Interviewer: How does a small helical binder cover a nonpolar patch bordered by acidic loops without stranding charges away from water? That is the problem at this site on the phage gp6-like head-tail connector protein.

The target is: MVSKTKIDIVNSALVLVGDNPITSLDDQTTQALVANTLLDDIVEAELFETRWRFALNTSVSTFVSSKTHPTGLGVFQIPSGTIRIWNVLERGKSVLGEWEMEGDKLLIDADANSDIAIERTVEPHVAYWPPHFRMAIIHALAAVFCMGLTDNDDKSKLLSAVGDTYRRKARAQDSGQSTPRVVNTSQMLASRRGVRSGNEGLI

The starting binder is: SERLRRLLRELRRLYEEFKSSGGDWESAKEFFRESVRRFRALGLSEEELGEFLREVFRLVREFIAYIREKERQ

Backbone model:
């Protein structure tokens, strides 16, 4: 299927628990309201847990001239949609000094003339989710539906376990889609099979 | 646990306030989303979060029944 939406994710999860699909997230049904309540949080939590290459974004962090921090550190704006920050860059290179988060602000020893950017996790459009990541989310949501809609705790645990398997596959596949490492570009051939070589160990 | 019972009582209280203040279908989506995010920010354990989510499901069912009963009147 080329077109993928959050409704498709929800309906795939409902099929796994033997429930009827919804037509819209605005349907006045338990399934739609629960999906509205939980899907984004499930996705965000999963994206937060791992440095997913498919979800990485490098964005400018703009100096906030209207604020002065008591420590004398420069205050920079963390762009909206930022789930997690992995690295701070000055002129394209990782900063040598420490940085801190305070609310939605980044604190760092830099000023208005510094070219500060952040490497961050953002949620990509559903259509760009890798297949195993999508399946992991579907199973995580199905486990929650199973717990709440059917009171079947055993099936809920099974769905969670299958989701964990897809999560592990998604992580392995995601690491194989990175740019070649400095000394070993043969990893690109392994990633075409969807699995890196066995020398990396299992998680 | 005592912490979980207090959180569930608070969730119930907020839900009843939401209904009595004229909560409708459109605002219910925001109410439940904000409730989950607010309580999640309290640093619930995995077990506490699971029990909290079960209560959210129960309240969702109650709200759907409530709306359907109002539509019949």
């Amino acid at each position: 299927m080329v077109s993928k939406t959050k409704i498709d994710i929800v309906n795939s999860a409902l099929v796994l628990v033997g429930d009827n699909p919804i037509t819209s997230l605005d349907d006045q049904t338990t399934q739609a309201l629960v999906a509205n309540t939980l899907l984004d949080d499930i996705v965000e939590a999963e994206l937060f847990e791992t440095r997913w290459r498919f979800a990485l974004n490098t964005s400018v962090s703009t100096f906030v001239s209207s604020k002065t921090h008591p420590t004398g550190l420069g205050v920079f704006q963390i762009p909206s949609g930022t789930i997690r920050i992995w690295n701070v860059l000055e002129r394209g290179k990782s900063v040598l000094g420490e940085w801190e988060m305070e609310g939605d602000k980044l604190l760092i020893d830099a000023d208005a003339n510094s070219d500060i950017a952040i490497e961050r996790t953002v949620e990509p459009h559903v259509a760009y989710w890798p297949p195993h990541f999508r399946m992991a989310i579907i199973h995580a949501l199905a486990a929650v539906f199973c717990m709440g809609l059917t009171d079947n705790d055993d099936k809920s645990k099974l769905l969670s376990a299958v989701g964990d398997t897809y999560r592990r596959k998604a992580r392995a596949q995601d690491s194989g889609q990175s740019t070649p490492r400095v000394v070993n570009t043969s990893q690109m051939l392994a990633s075409r099979r969807g699995v890196r070589s066995g020398n990396e160990g299992l998680i | 646990s005592e912490r979980l019972r207090r959180l569930l009582r608070e969730l119930r209280r907020l839900y009843e306030e939401f209904k009595s203040s004229g909560g409708d279908w459109e605002s219910a989506k925001e109410f439940f989303r904000e409730s989950v995010r607010r309580f999640r920010a309290l640093g619930l354990s995995e077990e506490e979060l699971g029990e909290f989510l079960r209560e959210v499901f129960r309240l969702v069912r109650e709200f759907i029944a409530y709306i359907r009963e109002k539509e019949r009147q």

Designer: Its second and third helices face the target, and it serves as our first working design. Every structure and outcome here is computed rather than measured.

Interviewer: Do K29E and F32V, in the binder's second helix, improve recognition?

Designer: No, predicted recognition worsens. E29 loses lysine's salt bridge to target D26 and its contact with N36, while the smaller V32 still meets target L33 and T37. Either edit, or their combination, could be responsible.

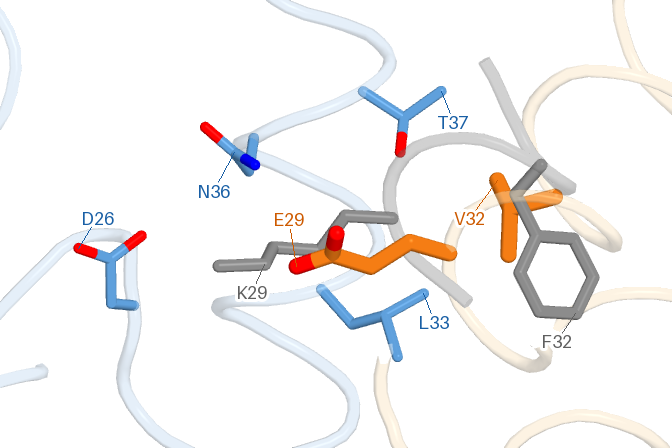
K29E and F32V near target D26, L33, N36 and T37, with old side chains gray, new ones orange and target residues blue. The close-ups each come from a single predicted structure, whose polar contacts are dashed; the description keeps to bonds found in a majority of the models.

Interviewer: Would you call the binder stronger or weaker with K29N and R68I?

Designer: Much weaker, as modelled. Short, neutral N29 only grazes the target and cannot form the salt bridge. In the third helix, I68 gives up arginine's faint contact with target Q28 and T29.

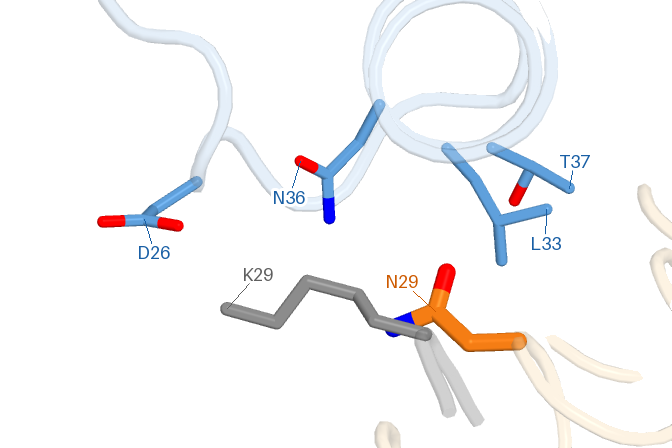
K29N near target D26, L33, N36 and T37.

Interviewer: How does the variant with R40K and F57A compare with the working design?

Designer: It is predicted to bind far more weakly, with no reliable placement. R40 only brushes target D41, but F57, in the third helix, nestles among target V34, V144, F145, G148 and L149. I suspect alanine leaves that hollow empty, though the edits aren't separated.

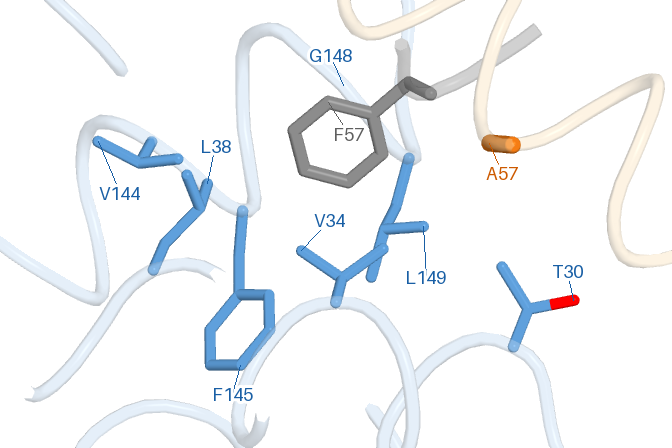
F57A among target V34, V144, F145 and L149.

Interviewer: Weaker or stronger with W25M and F57K?

Designer: Far weaker in the prediction, and the pose is uncertain. Methionine removes the broad second-helix ring lying against target D26, D27, Q28 and L33. Lysine would bring a charge into F57's nonpolar surroundings, which is probably costly.

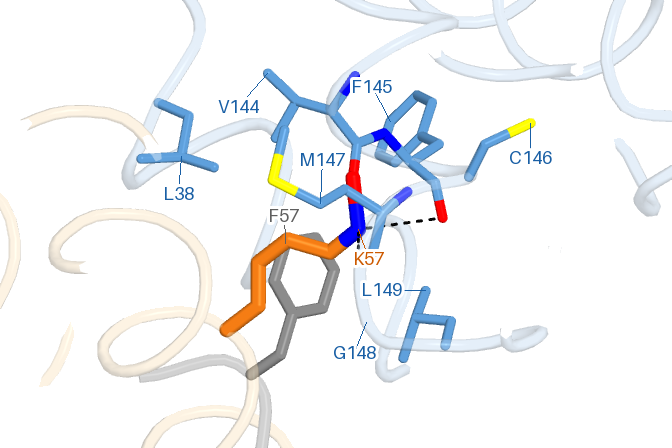
F57K near target V144, F145, G148 and L149.

Interviewer: Do K29Y and R54F improve recognition?

Designer: No, computed recognition falls sharply, leaving no trustworthy pose. Rings replace two positive side chains: K29, paired with target D26, and third-helix R54, paired with target D153. Losing both salt bridges may matter, as may the new bulk.

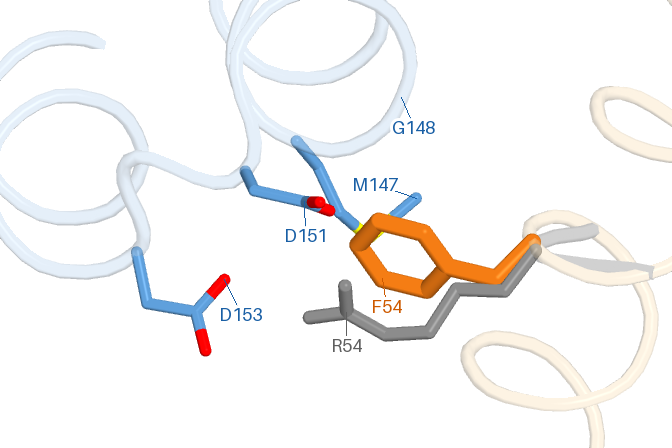
R54F near target M147 and D153, with the variant laid onto the earlier pose.

Interviewer: Would F32L and V60A make a stronger or weaker binder?

Designer: Weaker, by prediction. L32 keeps phenylalanine's contacts, but in the third helix A60 holds only target L33, where valine also reaches T30 and V34. Thinner packing there is a plausible cause.

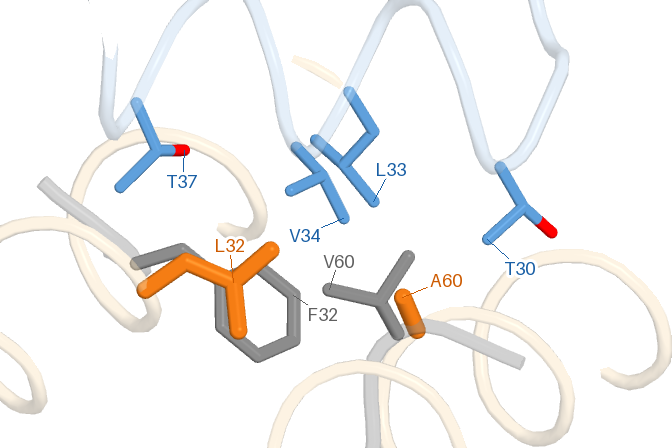
V60A and F32L near target T30, L33, V34 and T37.

Interviewer: How does the variant with R37S and I67V bind?

Designer: More weakly than the working design, in the model. Second-helix S37 loses arginine's salt bridge to target D41, while position 67, late in the third helix, skims target Q28 either way. The bridge seems to help in this pose.

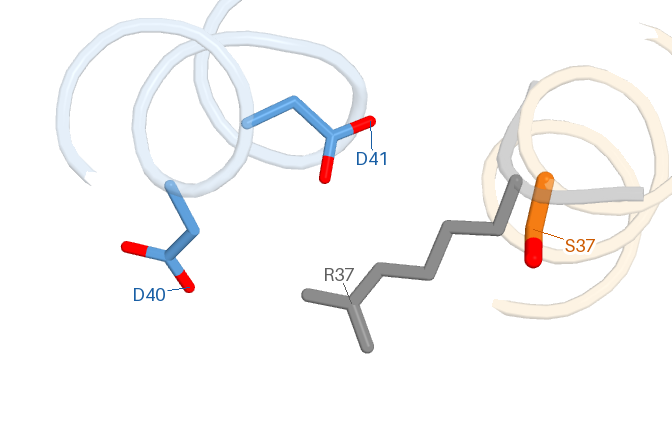
R37S near target D40 and D41.

Interviewer: Weaker or stronger with R37L and I64Q?

Designer: Much weaker is the prediction, with no dependable arrangement. Leucine cannot pair with target D41 either, and glutamine puts a polar group where third-helix I64 rests on target Q28 and T29. Both could contribute.

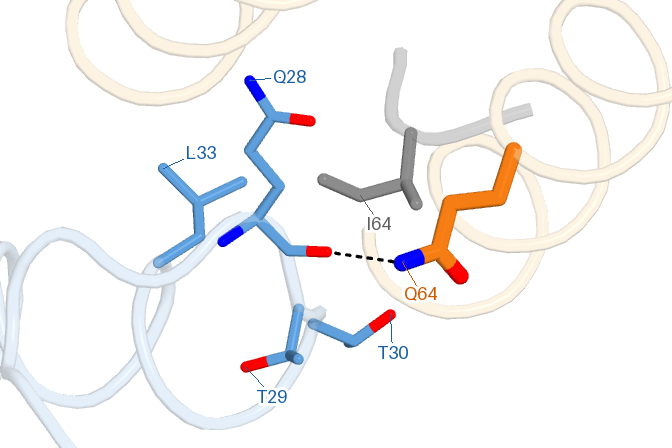
I64Q near target Q28, T29, T30 and L33.

Interviewer: Do V36L and R61M improve recognition?

Designer: No, predicted recognition is far worse and the placement unclear. Leucine may crowd the spot where second-helix V36 meets target T37 and L38. Methionine cannot replace the hydrogen bond from third-helix R61 to the backbone of target G148.

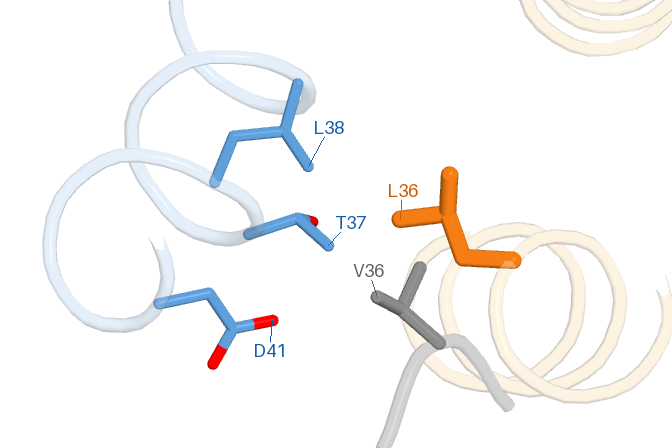
V36L near target T37, L38 and D41.

Interviewer: Stronger or weaker, if we make F57Y and F63R?

Designer: Much weaker, as computed. Y57 reaches target T30 but loses V144 and F145, perhaps because its hydroxyl suits the hollow poorly. Further along that helix, R63 drops a slight contact with target L33. The starting binder remains our working design.

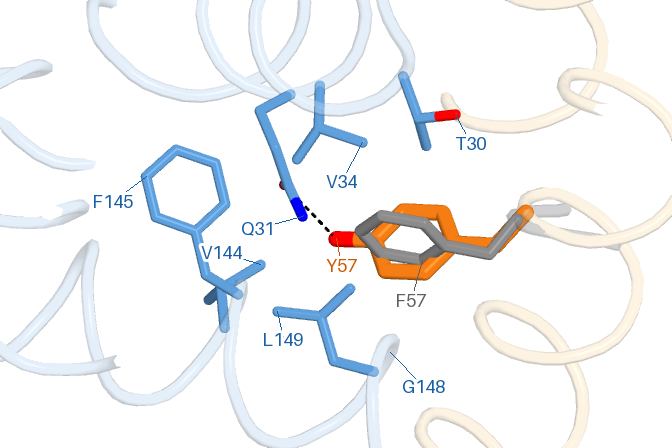
F57Y near target T30, V34, V144 and F145, with the old binder laid onto the new pose.

Interviewer: Describe binding with L11I and K29E.

Designer: It is predicted to be tighter, so both edits enter the working design. First-helix position 11 has no lasting target contact before or after, and E29 again keeps only target L33. But the binder shifts: F32 gains target V34 and L38, and R40 reaches target I203, while R37's salt bridge goes. Since K29E also appears in a weaker variant, its effect may depend on its partner. The contacts don't explain what drives the shift.

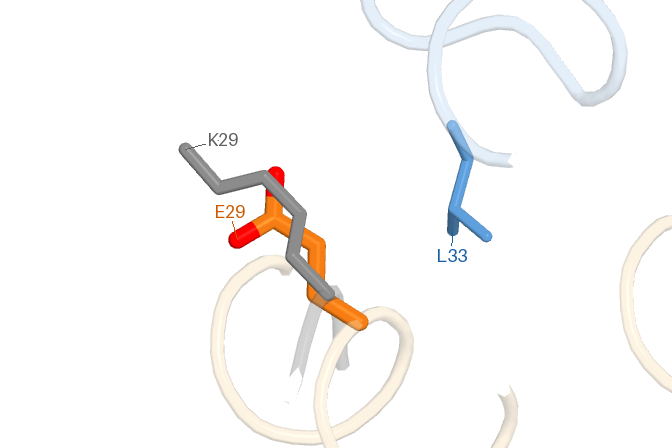
K29E beside target L33, with the old binder laid onto the new pose.

Interviewer: Weaker or stronger with R33P and L53S?

Designer: Far weaker in the model, without a credible pose. Proline replaces an arginine resting on target T37 and probably disrupts the second helix. Serine removes the third-helix leucine covering target V144 and M147. Either could be enough.

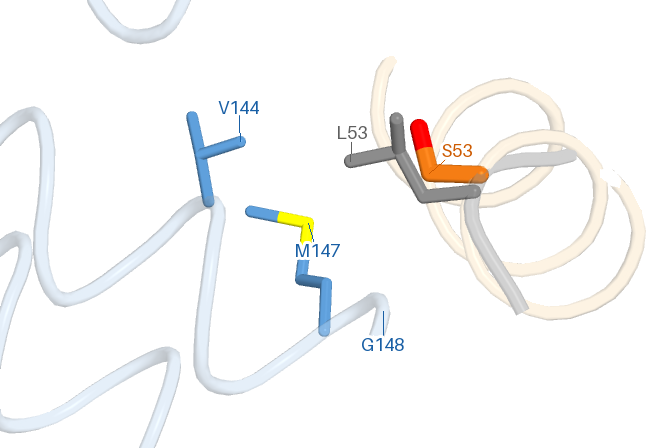
L53S near target V144, M147 and G148, with the variant laid onto the earlier pose.

Interviewer: Do W25R and F39Y improve recognition?

Designer: Yes, predicted recognition improves, and this step carries both forward. Where tryptophan lies against the target loop, R25 hydrogen-bonds to the backbone of L25, D26 and D27 and to Q28, still touching L33. Arginine's several donors and positive charge plausibly suit this acidic loop. Y39, later in the second helix, adds just a glancing contact with target I203.

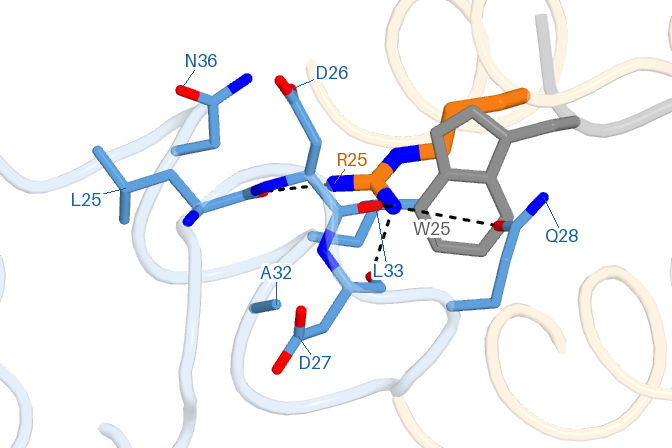
W25R beside target L25, D26, D27, Q28 and L33.

Interviewer: Would F18E and F32V leave the binder stronger or weaker?

Designer: Neither; the prediction is comparable, so the working design stays. First-helix position 18 remains off the interface. V32 loses target L33 and V34 but keeps T37 and L38, and binder F57 picks up target V144, possibly compensating.

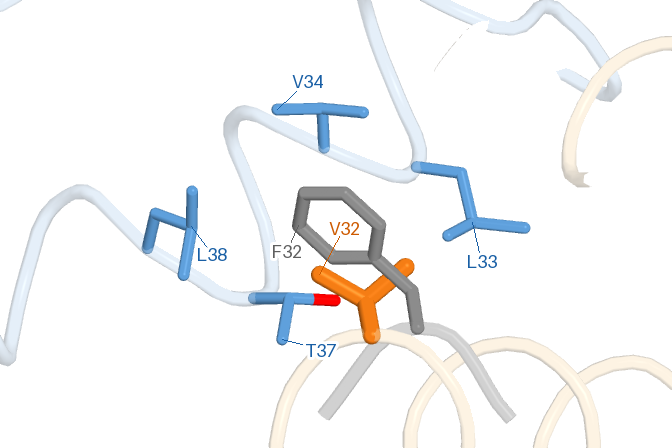
F32V near target L33, V34, T37 and L38.

Interviewer: How does the variant with R25M and F32A compare?

Designer: It is expected to bind far more weakly. M25 touches target Q28 and L33 but makes none of arginine's hydrogen bonds, and A32 scarcely reaches target L33 and T37. Polar bonding and nonpolar packing go together, so I can't apportion the loss.

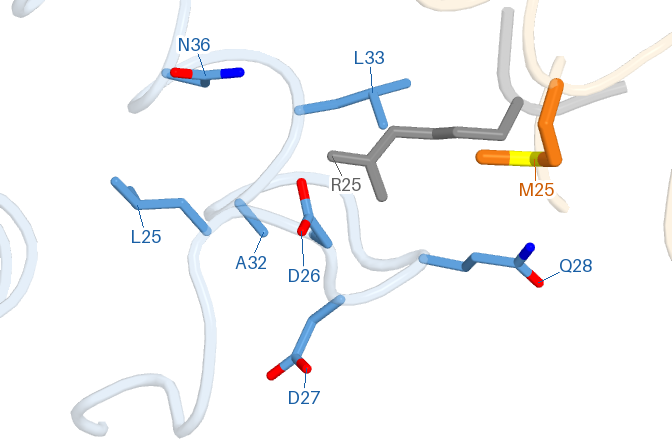
R25M beside target L25, D26, D27, Q28 and L33.

Interviewer: Weaker or stronger with F32V and Y39F?

Designer: Neither, as modelled, and we keep neither edit. V32 again holds target T37 and L38, while F39 loses the faint touch on target I203. Since undoing F39Y shows no clear cost here, W25R probably accounts for that pair's gain.

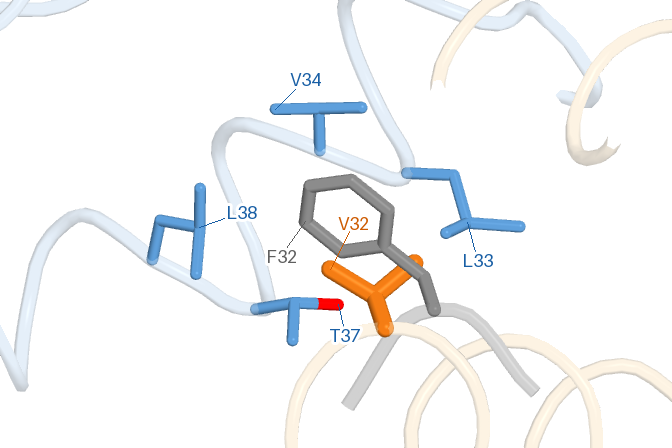
F32V against target T37 and L38, with L33 and V34 nearby.

Interviewer: Do R68K and E71D improve recognition?

Designer: No, predicted recognition is essentially unaffected, so the working design stands. At the third helix's end, K68 preserves arginine's hydrogen bond to the backbone of target Q28, and D71 grazes Q28 as glutamate does. Both retain their charge, which may explain the tolerance.

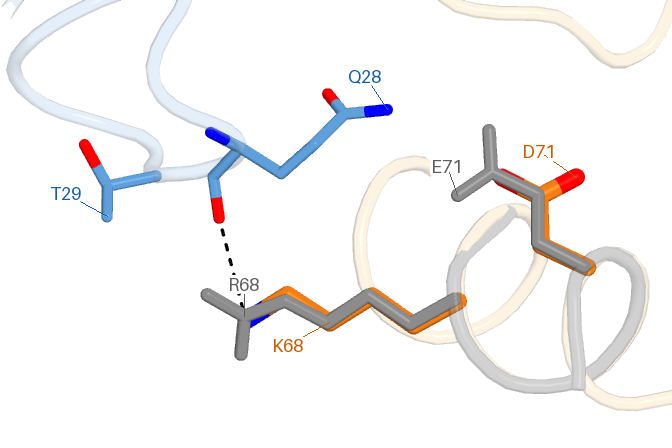
R68K and E71D near target Q28 and T29.

Interviewer: Would you call F32L with R40Q stronger or weaker?

Designer: Neither; computed binding is about the same, and the working design is unchanged. L32 retains phenylalanine's contacts with target L33, V34, T37 and L38. Q40 loses arginine's packing and backbone hydrogen bond with target I203, so that contact seems dispensable.

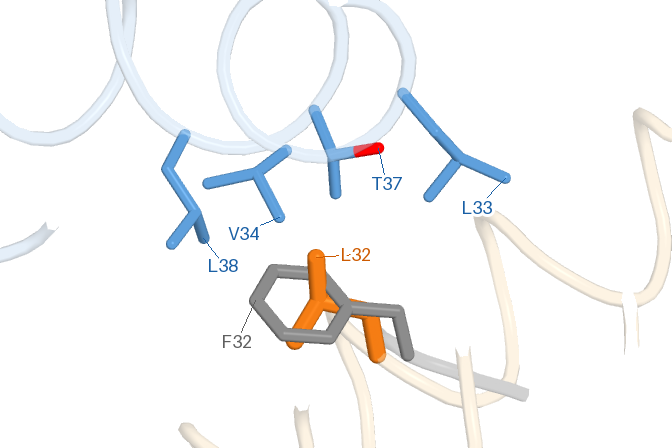
F32L near target L33, V34, T37 and L38.

Interviewer: Which design comes out best overall?

Designer: The one carrying L11I, W25R, K29E and F39Y. It is predicted to bind far better than the start, with a confidently modelled interface.

Its sequence is: SERLRRLLREIRRLYEEFKSSGGDRESAEEFFRESVRRYRALGLSEEELGEFLREVFRLVREFIAYIREKERQ

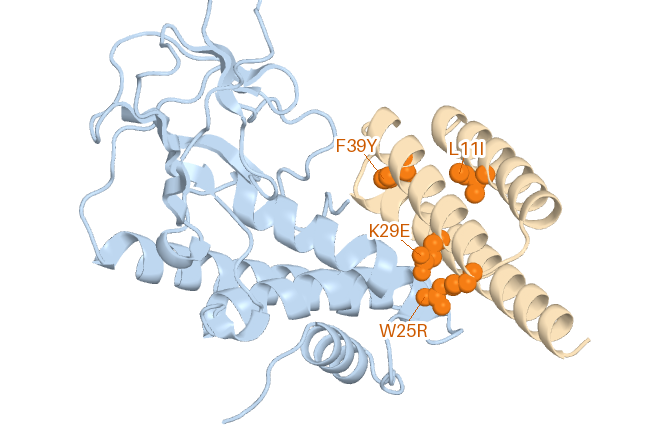
The final complex, with the target pale blue, the binder pale orange and side chains that differ from the start as orange spheres.

Interviewer: What does this target want from a binder?

Designer: The predictions favor a nonpolar center with polar partners around it. Binder F57 sits against target V34, F145, G148 and L149, supported by L53 on target V144 and M147, V60 on T30 and L33, and I64 on Q28 and T29. Binder position 32 takes phenylalanine, leucine or valine in the final pose.

At the edges, they favor binder R25 donating hydrogen bonds to the target's acidic loop, and retain R54 opposite target D153. Arginine or lysine serves at binder position 68. Salt bridges alone are a poor guide, since those from binder K29 and R37 disappear in a step that improves predicted binding.

Avoid alanine, lysine or tyrosine at binder position 57, tiny or polar replacements in the surrounding packing, and proline within the second helix. Because these edits all come in pairs, the evidence against any one remains an inference.